# Substitutions in a nanobody against an anti-anti-sigma factor

An arginine sits in a short loop between a helix and a strand of our target, an anti-anti-sigma factor from Actinoplanes friuliensis. The starting nanobody meets this arginine with framework and CDR2 residues, while CDR3 reaches a hydrophobic patch nearby. All structures and effects on binding described here are computed, not measured.

Target sequence: MVRVTVSGDVDAGTAPMLDRALQQALDQGQDRLEIDLAGVTHFSCAGLVVLVQTAERCRGDFVVVRTAAAVRRLLRVLDPPPLPSASSEGVTAELRF

Starting nanobody: EVQLVESGGGLVQAGGSLGLSCSASGLTSGLYVMGWYRQAPGKQREFVARISSTGNIDYADTVKGRFTISRDNAKNTVYLQMNSLKPEDTAVYYCSSRRLFGPAYWGQGTLVTVSS

Predicted complex (target, then binder):
């Protein structure tokens, strides 16, 4: 398992640095990549693109273990809500950060 | 509940071909990455191939040019065409399905045996 912890602003200026760090984490070939975003104070679409591209390239699990409010707002766009009231069982892949 | 069912495994001679399929049910709406992994006896599970819902494809170096992954989004089915099989390809092949952010789900596996 590899964990990447991020703090501060993630925007068009800093997203390339995040991308490089996540590429290095992927290159370690671990079966699980965890990312901790609780320290993020701003999170733009540029950061979201990096996360999506990393997730698509990850050969194992890619999990966001913690989030800040700014991050959660953008992540909802990609991961639609579970079924409204069907069952707690089968609400499966969730973006609990 | 997400369920993944592999099929198509069997015994094949070296140099031969075999097609695997994996049917997924219970997927919620969203983006899924699907793929194939394999585990030979006494070895760690290793990556074989993956395909994203947007069509991005990746292969392990050991199978490039010999294996082809594809998916049918309407059927929630992923396929692995294996050509030019070698004895070292002998393994239990597992289908996987993962949302972009979260843990993977796995099938029970299908055995592929390649005899020399």
């Amino acid at each position: 398992m590899v964990r990447v912890t991020v703090s501060g602003d993630v925007d068009a200026g800093t997203a390339p640095m995040l991308d490089r760090a996540l590429q290095q984490a992927l290159d370690q070939g671990q079966d699980r990549l965890e990312i901790d975003l609780a320290g993020v104070t701003h999170f733009s679409c540029a950061g979201l693109v990096v996360l999506v591209q990393t997730a698509e390239r990850c050969r194992g699990d890619f999990v966001v273990v913690r989030t800040a409010a700014a991050v959660r707002r953008l992540l909802r766009v990609l991961d639609p809500p579970p079924l409204p009231s069907a069952s707690s069982e089968g609400v499966t892949a969730e973006l609990r950060f | 509940e997400v369920q993944l069912v592999e099929s198509g495994g069997g015994l094949v001679q070296a140099g031969g071909s075999l097609g695997l399929s994996c049917s997924a049910s219970g997927l919620t709406s969203g983006l899924y990455v699907m793929g194939w992994y394999r585990q030979a006896p006494g070895k760690q599970r290793e990556f074989v191939a993956r395909i994203s819902s947007t069509g991005n494809i990746d292969y392990a170096d050991t199978v490039k040019g010999r294996f082809t992954i594809s998916r049918d989004n309407a059927k929630n089915t992923v396929y692995l065409q294996m050509n030019s099989l070698k004895p070292e390809d002998t393994a239990v092949y597992y289908c996987s399905s993962r949302r972009l952010f979260g843990p993977a789900y796995w099938g029970q596996g299908t055995l592929v045996t390649v005899s020399s």

Numbering is sequential along each chain and follows no antibody scheme. Every substitution is in the binder, and each variant is compared with the baseline, the best design so far.

## Phe101Trp

Phe101 in CDR3 packs against the target's Leu51, Ala55, Phe62, Leu75, Leu78 and Leu95. What happens to binding if it becomes tryptophan?

Prediction: Binding is roughly unchanged, so the baseline stays.

Tryptophan keeps much of the patch, trades the target's Ala55 and Leu95 for Val64 and Pro81, and hydrogen bonds to the Asp79 backbone. The patch seems to accept a larger ring without rewarding it.

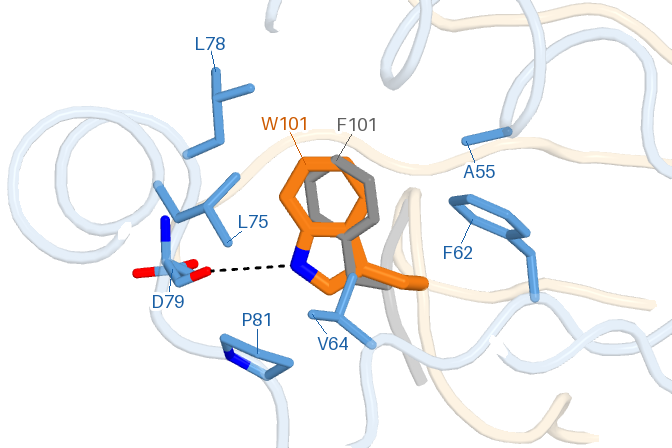
Phe101Trp near the target's Phe62, Leu75 and Asp79, with the old side chain gray, the new one orange and target residues blue. Each close-up shows one of several predicted models, with close polar atoms joined by dashes; the description keeps to bonds found in a majority of the models.

## Ser53Ala and Pro103Ser

Ser53 in CDR2 has no steady target contact, and Pro103 in CDR3 only grazes the target's Asp61 and Val63. Do alanine at 53 and serine at 103 make the binder stick better?

Prediction: Yes, binding improves, and this variant becomes the baseline.

The pose shifts. Ser103 hydrogen bonds to the target's Arg32 and Asp61, while Ala53 just brushes Glu56. A hydroxyl plausibly suits these charged strand residues better than proline does, but the two substitutions share the credit.

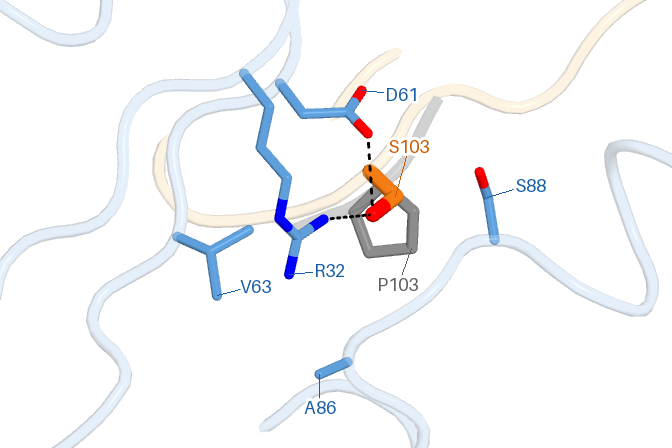
Pro103Ser near the target's Arg32 and Asp61, with the old binder laid onto the new pose.

## Ser52Arg and Asp58Gly

In CDR2, Ser52 rests against the target's Glu56, and Asp58 forms a salt bridge with its Arg59. How do arginine at 52 and glycine at 58 affect affinity?

Prediction: Affinity falls sharply, and the baseline stays.

No reliable pose emerges. Glycine cannot supply the salt bridge, and arginine may be too bulky at 52 despite the nearby acid. Either could be responsible.

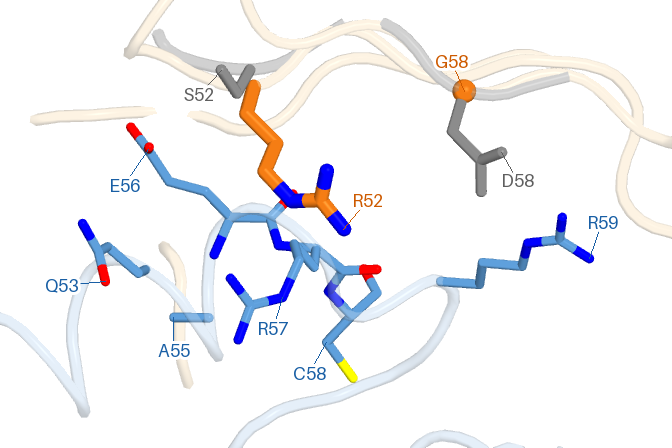
Ser52Arg and Asp58Gly near the target's Glu56 and Arg59, with the variant laid onto the earlier pose.

## Leu31Tyr and Phe101Tyr

Leu31 in CDR1 lightly touches the target's Leu78. Phe101 now lies against the target's Leu51, Val52, Ala55, Phe62, Val64, Leu75 and Asp79. What happens to binding with tyrosine at both positions?

Prediction: Binding weakens, and neither substitution is kept.

Tyr31 reaches the target's Glu56, but Tyr101 packs only against Val64 and Leu75. The binder's Arg98 and Ser103 each lose a hydrogen bond, although Arg50 gains contacts. A hydroxyl may fit poorly in the hydrophobic patch, but Tyr31 could also contribute.

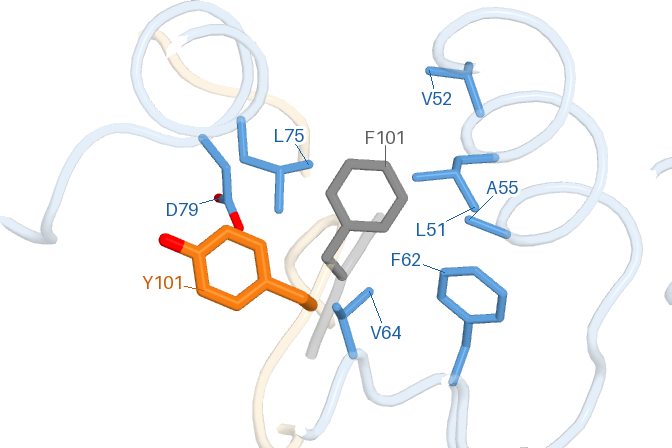
Phe101Tyr among the target's Leu51, Phe62, Val64 and Leu75.

## Arg98His

Arg98 in CDR3 hydrogen bonds to the backbone of the target's Ala55, Cys58 and Gly60 and leans on Asp61. Does histidine here make the binder stick better?

Prediction: No, binding is much worse, and Arg98 stays.

The variant has no dependable pose. Backbone carbonyls at the end of a helix suit arginine, with its positive charge and several hydrogen bond donors. Histidine is shorter and usually neutral, so it probably cannot bridge them.

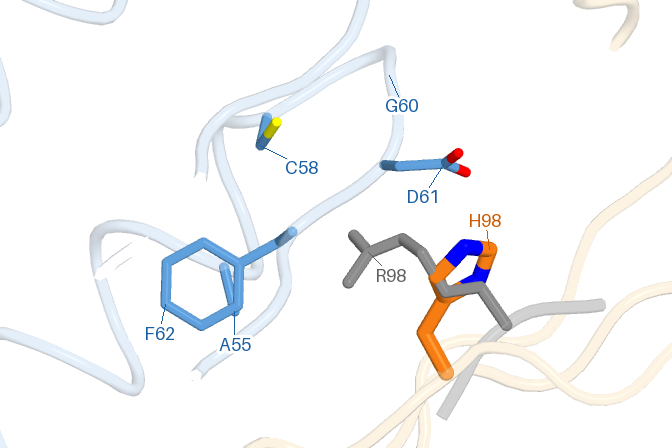
Arg98His near the target's Ala55, Cys58 and Gly60.

## Arg50Tyr and Thr54Ser

In CDR2, Arg50 hydrogen bonds to the backbone of the target's Glu56 and packs against Arg57. Thr54 also hydrogen bonds to the target's Glu56. How do tyrosine at 50 and serine at 54 affect affinity?

Prediction: Affinity increases, giving a new baseline.

Tyr50 bonds to the backbone of the target's Glu56 and Arg57 and lies against Arg57 and Arg59. Ser54 holds Glu56 through both side chain and backbone, and the binder's Ser52 and Ala53 add hydrogen bonds to it. The gain may come from this fuller network, from removing a positive charge beside two target arginines, or from both.

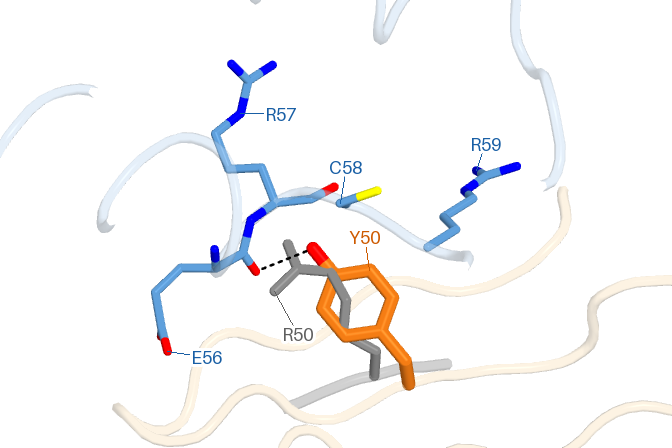
Arg50Tyr beside the target's Glu56, Arg57 and Arg59.

## Asn56Ile

Asn56 in CDR2 makes only glancing contact with the target's Glu56. What happens to binding if we go with isoleucine?

Prediction: Binding improves, and Ile56 joins the baseline.

Isoleucine packs against the target's Arg57. An arginine has a hydrocarbon stem beneath its charged tip, which may explain why a nonpolar neighbor helps.

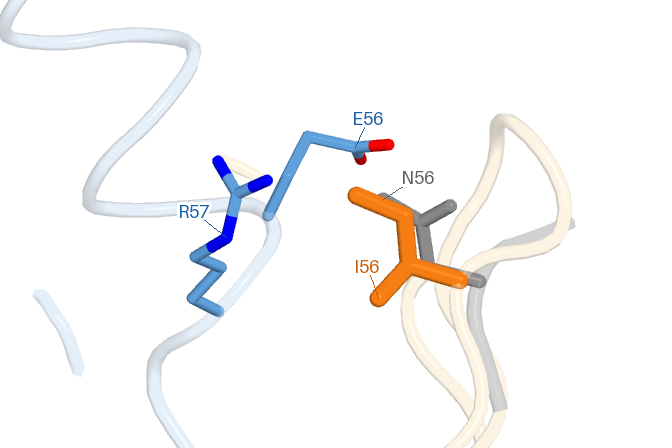
Asn56Ile beside the target's Glu56 and Arg57.

## Ser29Glu

Ser29 in CDR1 has no lasting contact with the target. Does glutamate here make the binder stick better?

Prediction: No, binding stays about where it was, and Ser29 remains.

Glutamate finds no steady partner either, so its charge is probably too far from the target to matter.

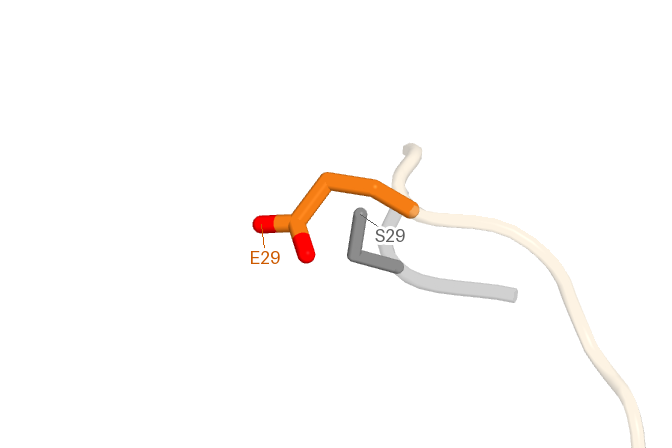
Ser29Glu, with no target residue close enough to be drawn.

## Arg98Leu

Arg98 still bonds to the backbone of the target's Ala55, Cys58 and Gly60, and it packs against Gly60 and Asp61. How does leucine here affect affinity?

Prediction: Affinity drops steeply, and the baseline stands.

No trustworthy pose is found. Leucine's side chain cannot donate hydrogen bonds. Together with the histidine result, this suggests that the position needs arginine's reach and donors.

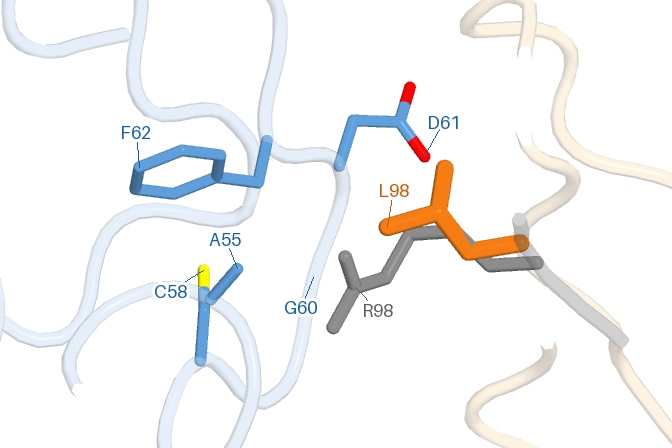
Arg98Leu near the target's Ala55, Cys58 and Gly60, with the variant laid onto the earlier pose.

## Ala104Leu

Ala104 in CDR3 hydrogen bonds through its backbone to the target's Asp61. What happens to binding if it becomes leucine?

Prediction: Binding improves, and this variant is the new baseline.

Leu104 keeps that bond and adds packing against the target's Gly60, while the binder's Arg98 stops leaning on Asp61. Glycine leaves the backbone exposed, and leucine appears well sized to cover it.

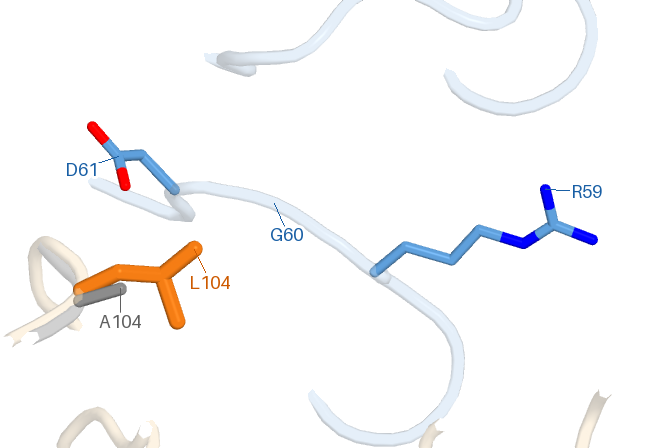
Ala104Leu beside the target's Gly60 and Asp61.

## Ser52Met and Leu104Tyr

Ser52 packs against and hydrogen bonds to the target's Glu56. Leu104 covers the target's Gly60 and bonds to Asp61. Do methionine at 52 and tyrosine at 104 make the binder stick better?

Prediction: No, binding is far worse, and both are dropped.

The pose moves. Met52 has no steady contact, Tyr104 lands on the target's Pro81, and the binder's Ala53 and Ser54 lose their backbone bonds to Glu56. Either larger side chain might force this rearrangement.

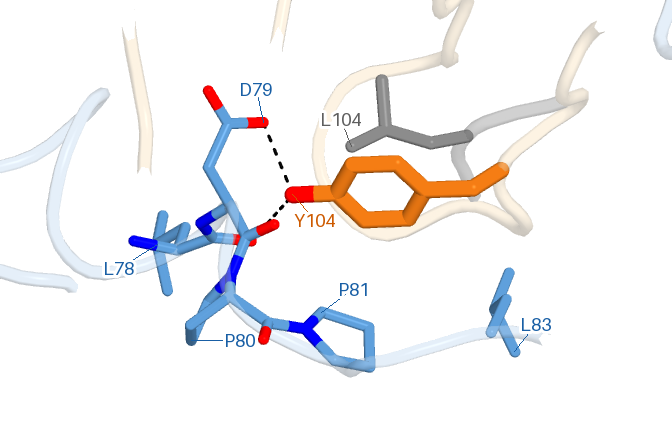
Leu104Tyr near the target's Pro80 and Pro81, with the old binder laid onto the new pose.

## Tyr50Gly

Tyr50 bonds to the backbone of the target's Glu56 and Arg57 and packs against Arg57 and Arg59. How does glycine here affect affinity?

Prediction: There is no discernible effect, and the baseline keeps Tyr50.

Glycine makes no steady target contact, so the contacts do not explain this result. Tyrosine seems dispensable, which suggests that the earlier gain owed more to removing Arg50 or adding Ser54.

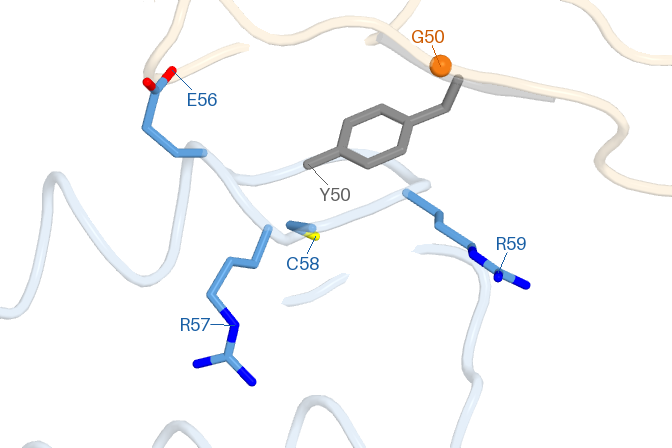
Tyr50Gly near the target's Glu56, Arg57 and Arg59.

## Tyr59Trp and Leu100Ile

Tyr59 in CDR2 grazes the target's Arg59. Leu100 in CDR3 packs against the target's Val52, Ala55 and Glu56, and its backbone bonds to Asp79. What happens to binding with tryptophan at 59 and isoleucine at 100?

Prediction: Binding is roughly unchanged, as is the baseline.

Trp59 remains at the edge of the interface. Ile100 keeps the target's Ala55 and Glu56 but loses Val52 and the Asp79 bond. A similarly sized nonpolar side chain may cover enough of the helix.

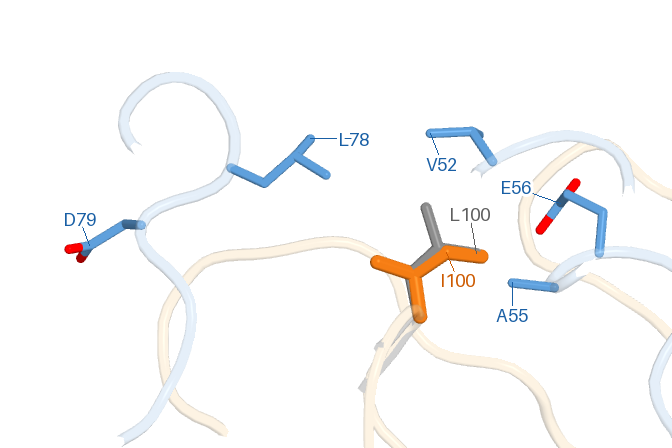
Leu100Ile near the target's Val52, Ala55 and Glu56.

## Ser103Arg and Leu104Pro

Ser103 hydrogen bonds to the target's Arg32, while Leu104 engages its Gly60 and Asp61. Do arginine at 103 and proline at 104 make the binder stick better?

Prediction: No, binding is much weaker, and neither is kept.

Arg103 packs against the target's Pro84 but brings a positive charge close to Arg32. Pro104 touches the target's Asp61 but lacks the backbone NH to donate a hydrogen bond. Both repulsion and the lost bond are plausible causes.

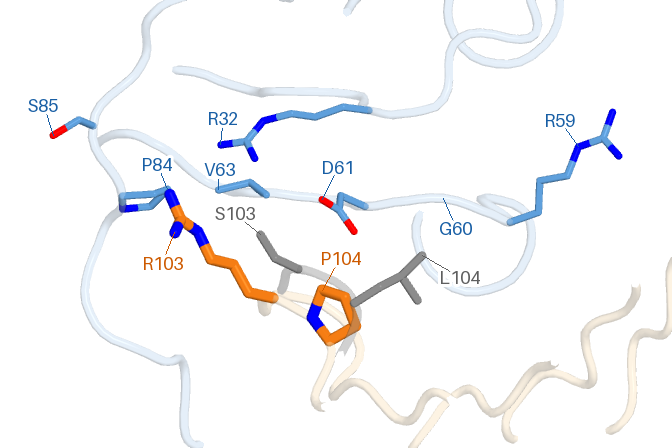
Ser103Arg and Leu104Pro near the target's Arg32, Asp61 and Pro84.

## Ile56Asp and Leu100Asn

In the current baseline, Ile56 only brushes the target's Glu56 and Arg57, while Leu100 covers its Val52, Ala55 and Glu56. How do aspartate at 56 and asparagine at 100 affect affinity?

Prediction: Affinity decreases greatly, so the baseline stays.

No convincing pose remains. Aspartate may repel the target's Glu56, and asparagine is a poor match for the helix's nonpolar face. Their effects cannot be separated here.

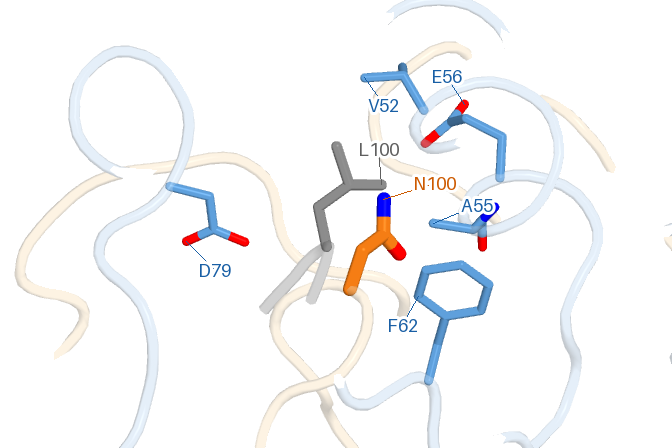
Leu100Asn near the target's Val52, Ala55 and Glu56, with the variant laid onto the earlier pose.

## Tyr50Arg and Asp58Asn

Tyr50 lies against the target's Arg57 and Arg59, and Asp58 forms the salt bridge to Arg59. What happens to binding with arginine at 50 and asparagine at 58?

Prediction: Binding gets much weaker, and the baseline is retained.

Arg50 keeps tyrosine's contacts and adds the target's Cys58. Asn58 loses the salt bridge and only skims the target's Arg57, while the binder's Ala53 loses its bond to Glu56. Together the substitutions make the binder more positive opposite two arginines, which probably outweighs the extra packing.

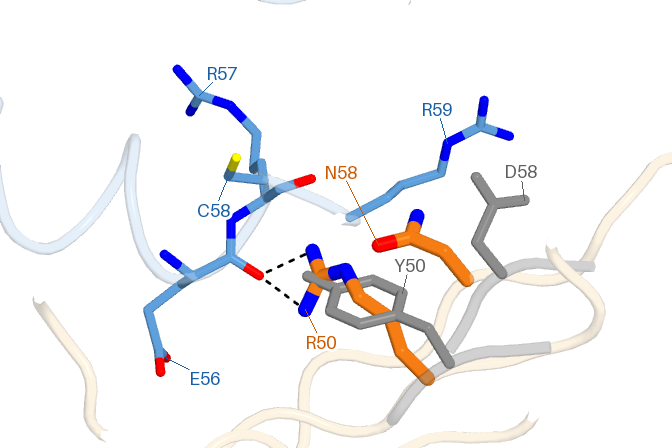
Tyr50Arg and Asp58Asn facing the target's Arg57, Cys58 and Arg59.

## Ser52His

Ser52 sits against the target's Glu56 and hydrogen bonds to it. Does histidine here make the binder stick better?

Prediction: No, binding is far worse, and Ser52 stays.

The variant yields no credible pose. Histidine can form hydrogen bonds, so bulk is the likelier problem. This single substitution fits the poor predictions for the pairs containing arginine or methionine at 52.

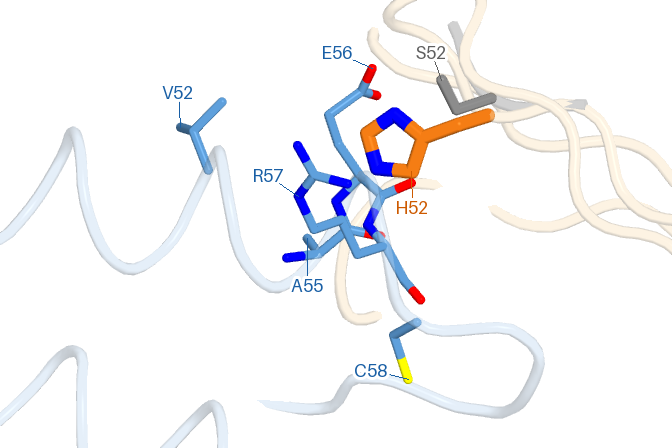
Ser52His near the target's Glu56 and Arg57, with the variant laid onto the earlier pose.

## Ser54Asp and Phe101Gln

Ser54 hydrogen bonds to the target's Glu56, and Phe101 packs against its Leu51, Val52, Ala55, Phe62 and Leu75. How do aspartate at 54 and glutamine at 101 affect affinity?

Prediction: Affinity falls a long way, and both are discarded.

The binder shifts. Asp54 has no steady contact, Gln101 merely grazes the target's Val52, and the binder's Ser52 and Ala53 lose their bonds to Glu56. An acid facing an acid and a polar group facing a hydrophobic patch could each do harm.

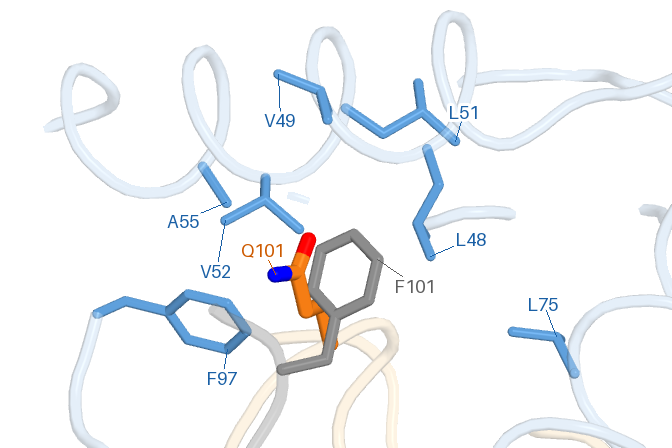
Phe101Gln near the target's Leu51, Val52 and Leu75.

## Leu100Gly

Leu100 packs against the target's Val52, Ala55 and Glu56, with a backbone bond to Asp79. What happens to binding if we go with glycine?

Prediction: Binding weakens, and Leu100 stays.

Gly100 makes only faint contact with the target's Ala55 and Phe62. The binder's Phe101 loses Val52 and Asp58 loses its salt bridge, although Ile56 and Arg98 gain some packing. Leucine probably both covers the helix and steadies the loop.

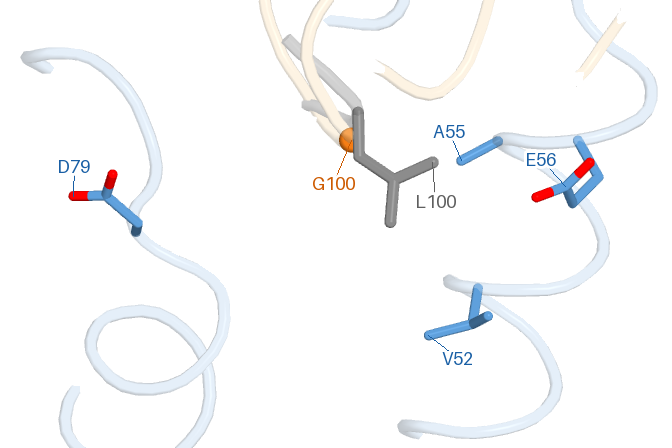
Leu100Gly near the target's Val52, Ala55 and Glu56.

## The resulting design

The best design carries Arg50Tyr, Ser53Ala, Thr54Ser, Asn56Ile, Pro103Ser and Ala104Leu. It is predicted to bind far better than the starting nanobody, with a confidently modelled interface.

Final nanobody: EVQLVESGGGLVQAGGSLGLSCSASGLTSGLYVMGWYRQAPGKQREFVAYISASGIIDYADTVKGRFTISRDNAKNTVYLQMNSLKPEDTAVYYCSSRRLFGSLYWGQGTLVTVSS

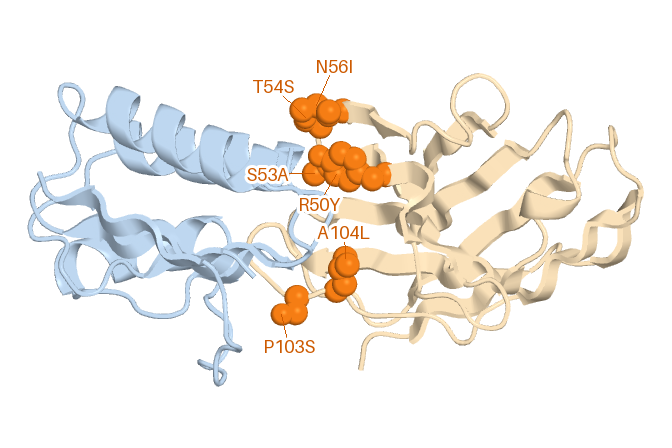
The final complex, with the target pale blue, the binder pale orange and side chains that differ from the start shown as orange spheres.

## What this target wants from a binder

In CDR3, the predictions favor arginine at 98 to engage the backbone of the target's Ala55, Cys58 and Gly60. They favor leucine or isoleucine at 100 against the helix, and phenylalanine or tryptophan at 101 in the hydrophobic patch. Serine at 103 suits the target's Arg32, and leucine at 104 covers Gly60 while keeping the backbone bond to Asp61.

In CDR2, they favor small residues at 52 to 54 around the target's Glu56, isoleucine at 56, and aspartate at 58 opposite the target's Arg59. Position 50 accepts tyrosine or glycine. The binder's Tyr37 and Phe47 also contact Arg59, Arg99 pairs with Asp79, and Gly102 bonds to the Phe62 backbone, but none of these four is varied here.

The clearest things to avoid are replacing Arg98, adding bulk at 52 and removing the side chain at 100. On evidence from paired substitutions only, the predictions also disfavor polar groups at 100 or 101, tyrosine or proline at 104, loss of Asp58, acids beside the target's Glu56, and positive charges facing its arginines.